Fitting a nanobody to an anti-anti-sigma factor

An arginine stands out from one helix of this Streptomycetaceae anti-anti-sigma factor, a positive charge beside a patch of leucine, valine and methionine. That mostly helical surface was the site for a nanobody whose residues were swapped one at a time, each round being compared with the best design so far, the reference. All structures and binding changes here came from computation, and none was observed in an experiment.

The target sequence: MTINKDVPATGTTGGIAVVDPAGELDVENLEPLRERLLQAAKSGPVVVLDASRITFGDSSFLRVLLEASHLTELRIAAPQPAIERLLSLVGMNMAMAVYPTLEEATALDAGKR

The starting nanobody, numbered sequentially like the target: EVQLQESGGGLVQAGGSLRLSCAASGRTSSILLMGWFRQAPGKEREFVAEIYLRGGLTYYADSVKGRFTISRDNAKNTVYLQMNSLKPEDTAVYYCAAELYGRGPFDYWGQGTQVTVSS

Predicted starting complex, target first:
């Protein structure tokens, strides 16, 4: 499994790449996340966003998630309540899988797809 | 199975305003978001604005922020693009598009409505 050197190292598990941003994500700081997600989508059939340290996201954040979801199976793990509410508000939780824990989101099943 | 019909285009002087409408019909309950794109002569189609029909969250291209406002009336299955402070460079055919949840990017498109901004 090859990870782009310009993206902070995120472990891979059985063909599943994990991306774990932190903090408030908006248009001013979102480009590194976009690059990490798009590169991870190229490397395998499943990408997990570990959302446990994301405290805020806006419409630009949602656009990045949609872009990644069009390229790969994007899973959202452990979103904090604010992010969980954002996804629910727009109905995006029906468009992609959301898991309460990183462990559940990284369960090995990429080859079954 | 979703049809989109734009209206409201026309000729307007620079600095003026125009409101576009896009009415959706068919299986509208599956629509995650609707948006506007535009294509000027000799240029590629470019994104303008989008709105999630649930919750009303919006996103705009930098070139139109502060001048254009996208909105929705879910009872009428219609989205609007209010265009203020129009410039000649806003001249284009404007297309409405819809993306269904669980599908690829913007699956359905209208036929377009012409907006011409004269100097």
């Amino acid at each position: 499994m090859t990870i782009n050197k310009d993206v902070p190292a995120t472990g891979t598990t059985g063909g599943i790449a994990v991306v774990d941003p932190a903090g408030e994500l908006d248009v001013e700081n979102l480009e590194p996340l976009r690059e990490r997600l798009l590169q991870a989508a190229k490397s395998g059939p499943v990408v997990v966003l570990d959302a446990s340290r994301i405290t805020f996201g806006d419409s630009s954040f949602l656009r990045v998630l949609l872009e990644a979801s069009h390229l790969t199976e994007l899973r959202i793990a452990a979103p904090q309540p604010a992010i969980e509410r954002l996804l629910s508000l727009v109905g995006m939780n029906m468009a992609m899988a959301v898991y309460p824990t990183l462990e559940e989101a990284t369960a090995l099943d990429a080859g079954k797809r | 199975e979703v049809q989109l019909q734009e209206s409201g285009g026309g000729l307007v002087q620079a600095g003026g305003s125009l409101r576009l409408s896009c009415a959706a019909s068919g299986r509208t309950s599956s629509i995650l978001l609707m948006g506007w794109f535009r294509q000027a002569p000799g240029k590629e189609r470019e994104f303008v604005a989008e709105i999630y029909l649930r919750g009303g969250l919006t996103y705009y291209a930098d070139s139109v922020k502060g001048r254009f406002t996208i909105s929705r009336d879910n009872a009428k299955n219609t989205v609007y693009l209010q265009m203020n402070s129009l410039k000649p460079e806003d001249t284009a055919v404007y297309y409405c598009a819809a993306e269904l949840y669980g599908r690829g990017p913007f699956d359905y498109w209208g036929q377009g409505t012409q907006v011409t901004v004269s100097s």

At the outset, the binder's CDR2 loop made most of the contacts. Its Glu50 formed a salt bridge with the target's Arg63, while its Tyr52, Arg54 and Leu57 gathered around the target's Val90. From CDR3, Glu99 and Pro105 met the target's His70. Every swap below was in the binder.

In round one, Arg54→Tyr in CDR2 reduced predicted binding. The ring lay against the target's Val90, as the arginine had, and the binder's Tyr52 lost contact with the target's Leu66. A flexible, charged chain may have suited this spot better than a rigid ring.

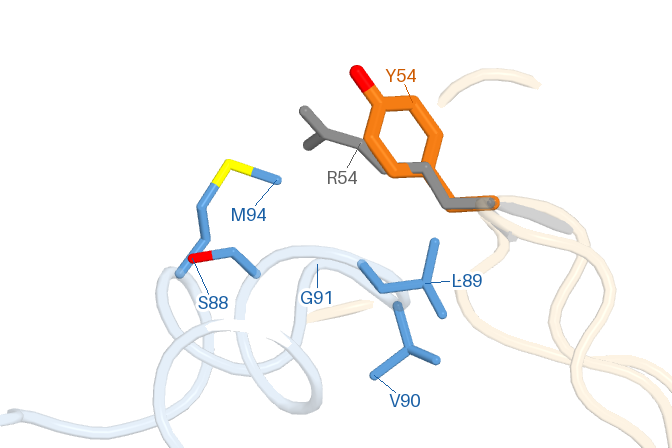
Arg54→Tyr near the target's Leu89, Val90 and Gly91, with the old side chain gray, the new one orange and target residues blue. Only one of the repeated predictions is pictured each time, with dashes for its possible hydrogen bonds; the discussion ignores those that don't recur across predictions.

Tyr101→Leu, in CDR3, appeared to have no real effect on modelled binding. Tyrosine had rested on the target's Met94, whereas leucine only grazed Gly91, Met94 and Ala95. The binder's Tyr52 again left Leu66, suggesting that neither contact was crucial. The starting design remained the reference.

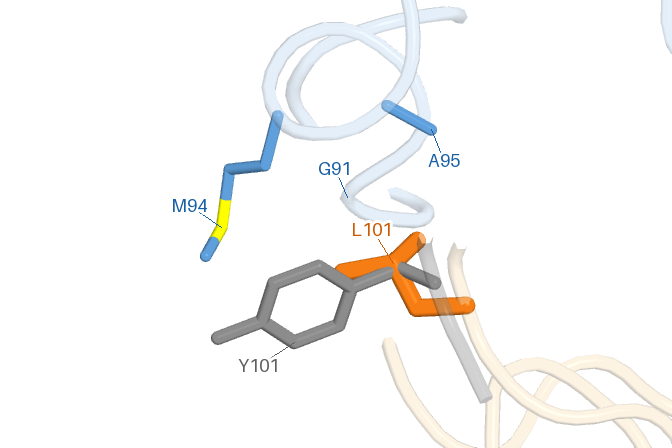
Tyr101→Leu beside the target's Gly91, Met94 and Ala95.

When Leu33→Asp went into CDR1, predicted affinity fell sharply. Leucine had only brushed the target's Arg63 and Leu66, yet the variant had no reliable docked position. An acid near Arg63 might sound attractive, but it probably put a charge in greasy surroundings, where shedding water is costly.

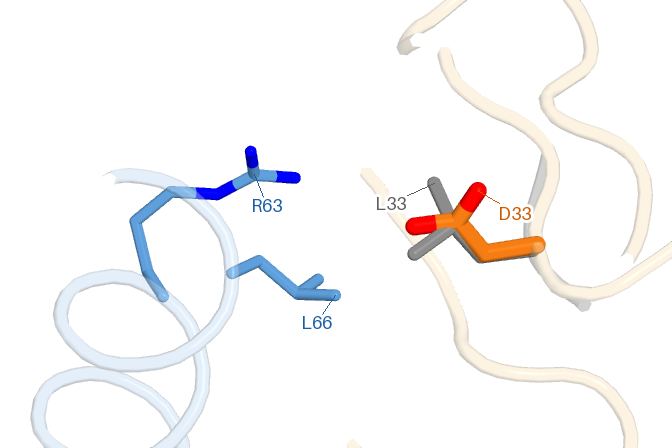
Leu33→Asp overlaid on the reference pose, with the target's Arg63 and Leu66.

In round four, Phe106→Trp in CDR3 boosted predicted binding and became the reference. Phenylalanine had lightly touched the target's Arg63, and tryptophan made no lasting contact with the target at all. The binder's Leu33, however, now settled against the target's Leu66. The larger ring may have helped indirectly, by propping up its neighbours.

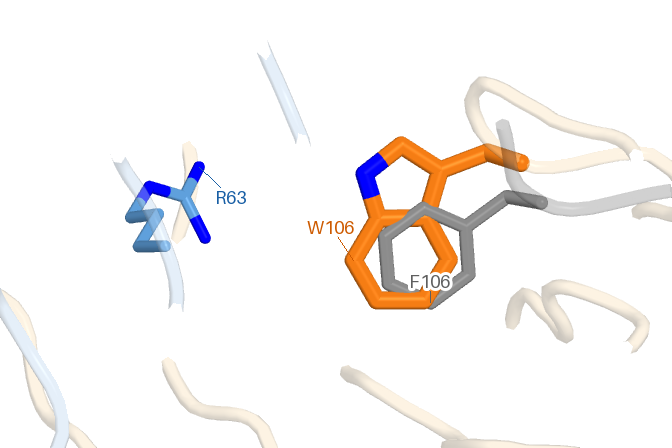
Phe106→Trp with the target's Arg63.

Tyr52→Glu, in CDR2, appeared to impair modelled binding severely. The tyrosine had covered the target's Leu62, Val90 and Met92, and with glutamate no convincing complex emerged. Those nonpolar side chains offer nothing to compensate a buried negative charge.

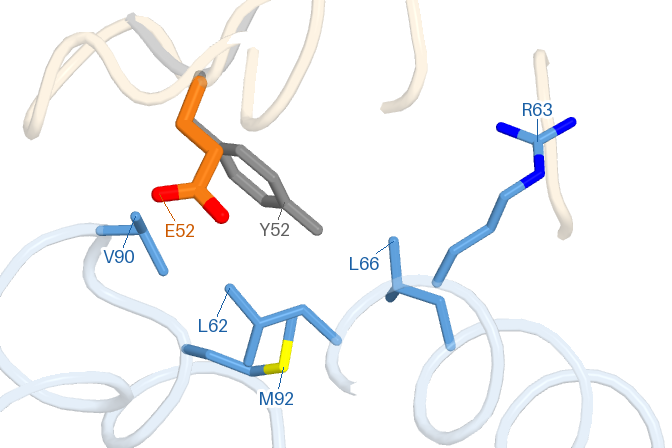
Tyr52→Glu overlaid on the reference pose, with the target's Leu62, Val90 and Met92.

With Gly104→Thr in CDR3, predicted affinity dropped. Glycine had skimmed the target's His70, while threonine found no steady partner. The binder's Arg54 gained a contact with the target's Gly91, but that was not enough. Glycine permits backbone angles that other residues resist, and the loop may have relied on them.

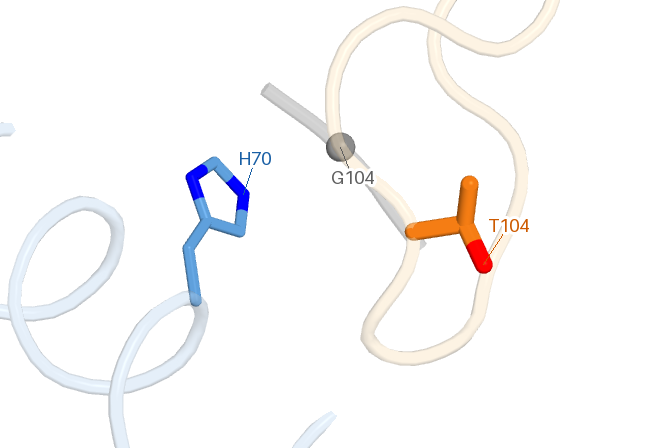
Gly104→Thr near the target's His70.

In round seven, Tyr52→Lys greatly reduced predicted binding. The ring's packing against the target's Leu62, Val90 and Met92 gave way to an uncertain pose. A positive charge fared as badly as a negative one, so the sign of the charge was unlikely to be the issue.

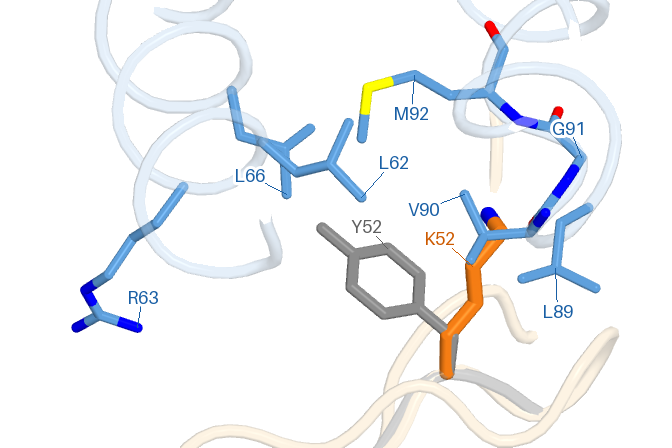
Tyr52→Lys overlaid on the reference pose, with the target's Leu62, Val90 and Met92.

Tyr52→Leu also appeared to do heavy damage to modelled binding, leaving no dependable pose. Leucine is a reasonable chemical match for the target's Leu62, Val90 and Met92, so being hydrophobic was evidently not sufficient. The three substitutions together suggested that the patch needed the reach and broad, flat face of the ring.

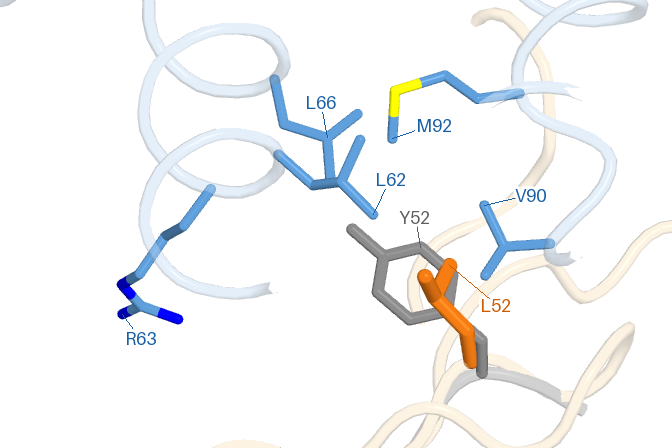
Tyr52→Leu overlaid on the reference pose, with the target's Leu62, Val90 and Met92.

When Gly55→His was put into CDR2, predicted affinity plunged. Glycine had made only glancing contact with the target's Leu89, and the variant could not be placed with confidence. Histidine may have crowded the end of that target helix or strained the binder's turn.

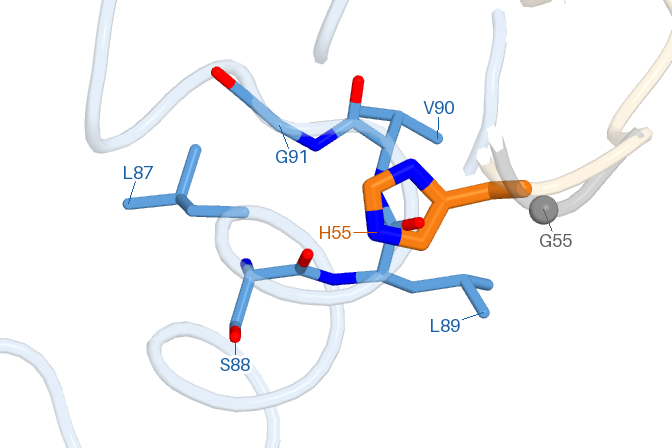
Gly55→His overlaid on the reference pose, with the target's Ser88, Leu89 and Val90.

In round ten, Pro105→Lys in CDR3 weakened predicted binding. Both residues leaned on the target's His70, so the contacts did not explain the loss. Proline restricts the backbone, and lysine may have left the loop less ready to bind.

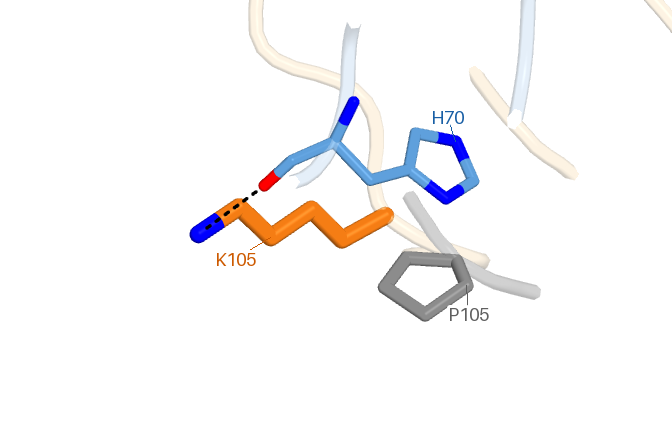
Pro105→Lys against the target's His70.

Arg103→Thr, also in CDR3, appeared to leave modelled binding about the same. Each side chain had only a faint brush with the target's His70. Length and charge seemed to matter little at this peripheral position, and the reference kept its arginine.

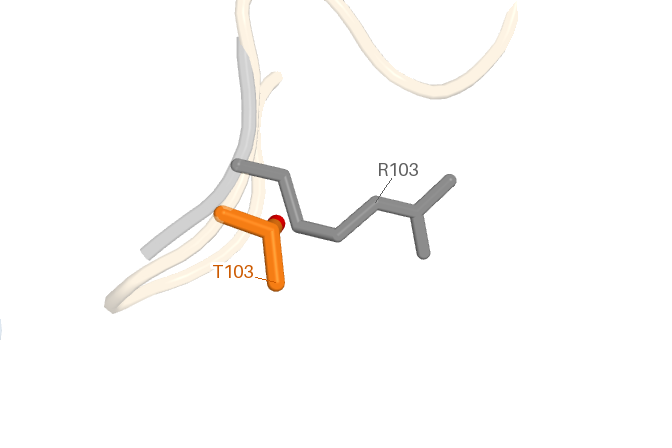
Arg103→Thr, with no target residue close enough to draw.

With Gly102→Val in the same loop, predicted affinity declined. Glycine's slight touch on the target's Ala95 disappeared. Elsewhere, the binder's Glu99 gained a salt bridge to Arg63 and its Arg54 reached Gly91, but its Leu33 came off Leu66 and its Tyr59 off Arg63. The branched side chain seemed to have rearranged the interface, and an extra salt bridge did not cover the cost.

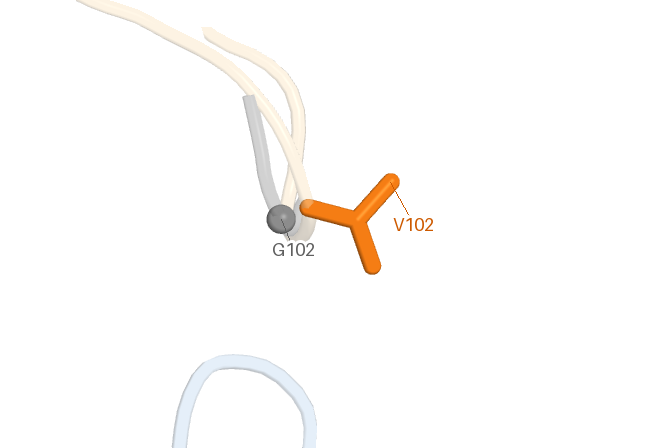
Gly102→Val, with no target residue near enough to show.

In round thirteen, Arg54→Trp cut predicted binding drastically. Arginine had lain along the target's Val90, but tryptophan yielded no trustworthy pose. Its larger hydrophobic surface brought no benefit, perhaps because the stiff double ring could not follow the same path.

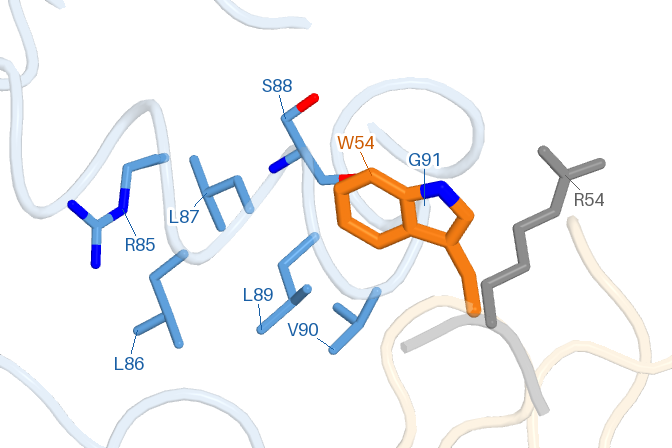
Arg54→Trp overlaid on the reference pose, with the target's Leu89, Val90 and Gly91.

Arg54→His likewise appeared to impair modelled binding badly, with an unsettled pose in place of arginine's contact on the target's Val90. Since this small ring also lost, bulk alone could not be the reason. All three rings lacked arginine's flexibility and dependable positive charge, and either could have mattered.

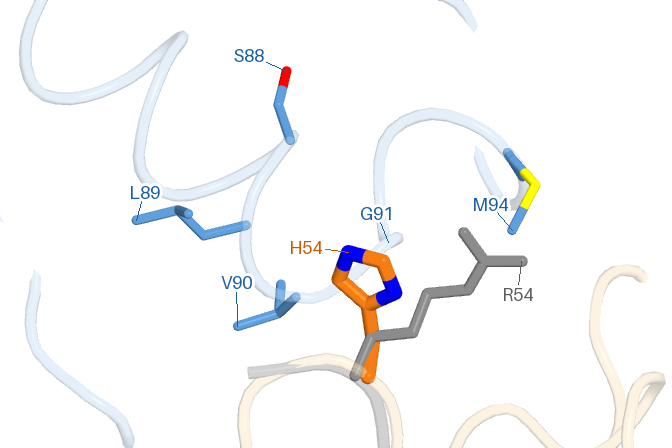
Arg54→His near the target's Leu89, Val90 and Gly91.

When Gly104→Ala entered the binder, predicted affinity fell steeply. As with threonine, the light touch on the target's His70 vanished and nothing stable replaced it. Both results fitted a need for glycine's backbone freedom, though the contacts did not reveal why the smaller alanine cost more.

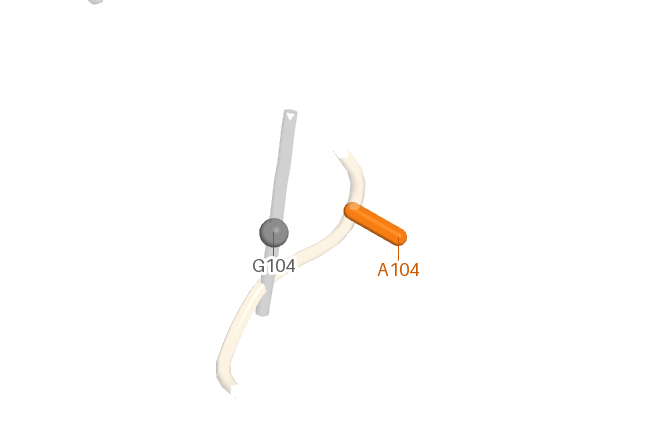
Gly104→Ala with the earlier binder overlaid on the new pose and no target residue close enough to draw.

In round sixteen, Tyr101→Asn strengthened predicted binding and became the reference. By then the tyrosine was resting on the target's Gly91, and asparagine instead formed a hydrogen bond to that residue's backbone. The binder's Leu32 also gained contact with the target's Met92. Glycine leaves its backbone accessible, so a short amide could plausibly use a polar foothold that tyrosine had merely covered and leucine could not bond to.

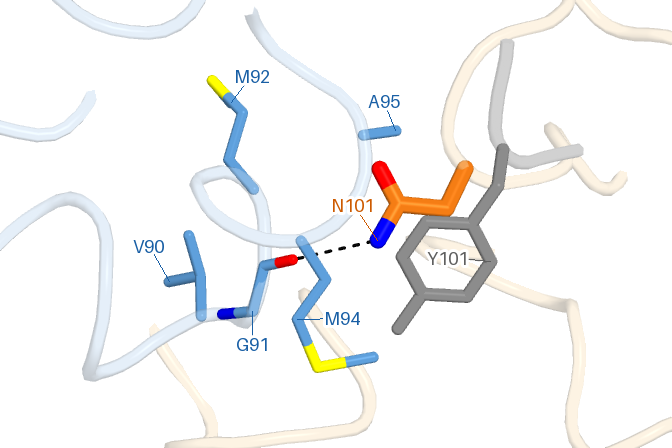
Tyr101→Asn beside the target's Val90, Gly91, Met92 and Met94.

The best design overall carried Phe106→Trp and Tyr101→Asn. It was predicted to bind far better than the start, and its interface was modelled with confidence.

Its sequence: EVQLQESGGGLVQAGGSLRLSCAASGRTSSILLMGWFRQAPGKEREFVAEIYLRGGLTYYADSVKGRFTISRDNAKNTVYLQMNSLKPEDTAVYYCAAELNGRGPWDYWGQGTQVTVSS

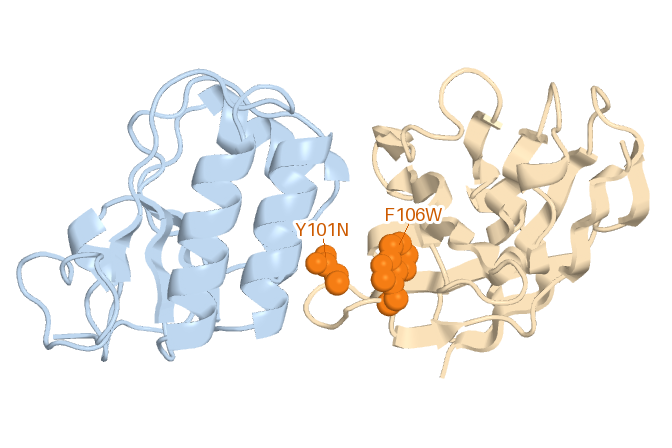
The whole final complex, with the target pale blue, the binder pale orange and the Asn101 and Trp106 side chains as orange spheres.

The predictions favored a binder that covered the target's hydrophobic patch and met the polar groups around it. At the centre, that meant an aromatic ring at binder position 52 over Leu62, Val90 and Met92, with arginine at 54 alongside Val90. They also favored leucine over an acid at 33, a short hydrogen-bonding side chain at 101 for the backbone of Gly91, and tryptophan at 106, apparently as internal support.

Other contacts in the final model came from binder residues that were never varied. Glu50 paired with the target's Arg63, against which Phe47 and Tyr59 also packed. Leu32 covered Leu66 and Met92, Leu57 lay on Ser59 and Val90, the Thr58 backbone bonded to Ser59, and Glu99 bonded to His70.

The predictions argued against charged or aliphatic replacements for the binder's Tyr52, rings at 54, exchanging Pro105 for a flexible chain, and adding side chains to the glycines at 55, 102 and 104. Those glycines hardly met the target, yet every swap at them lowered predicted binding, so the loop shapes appeared to deserve as much care as the contacts.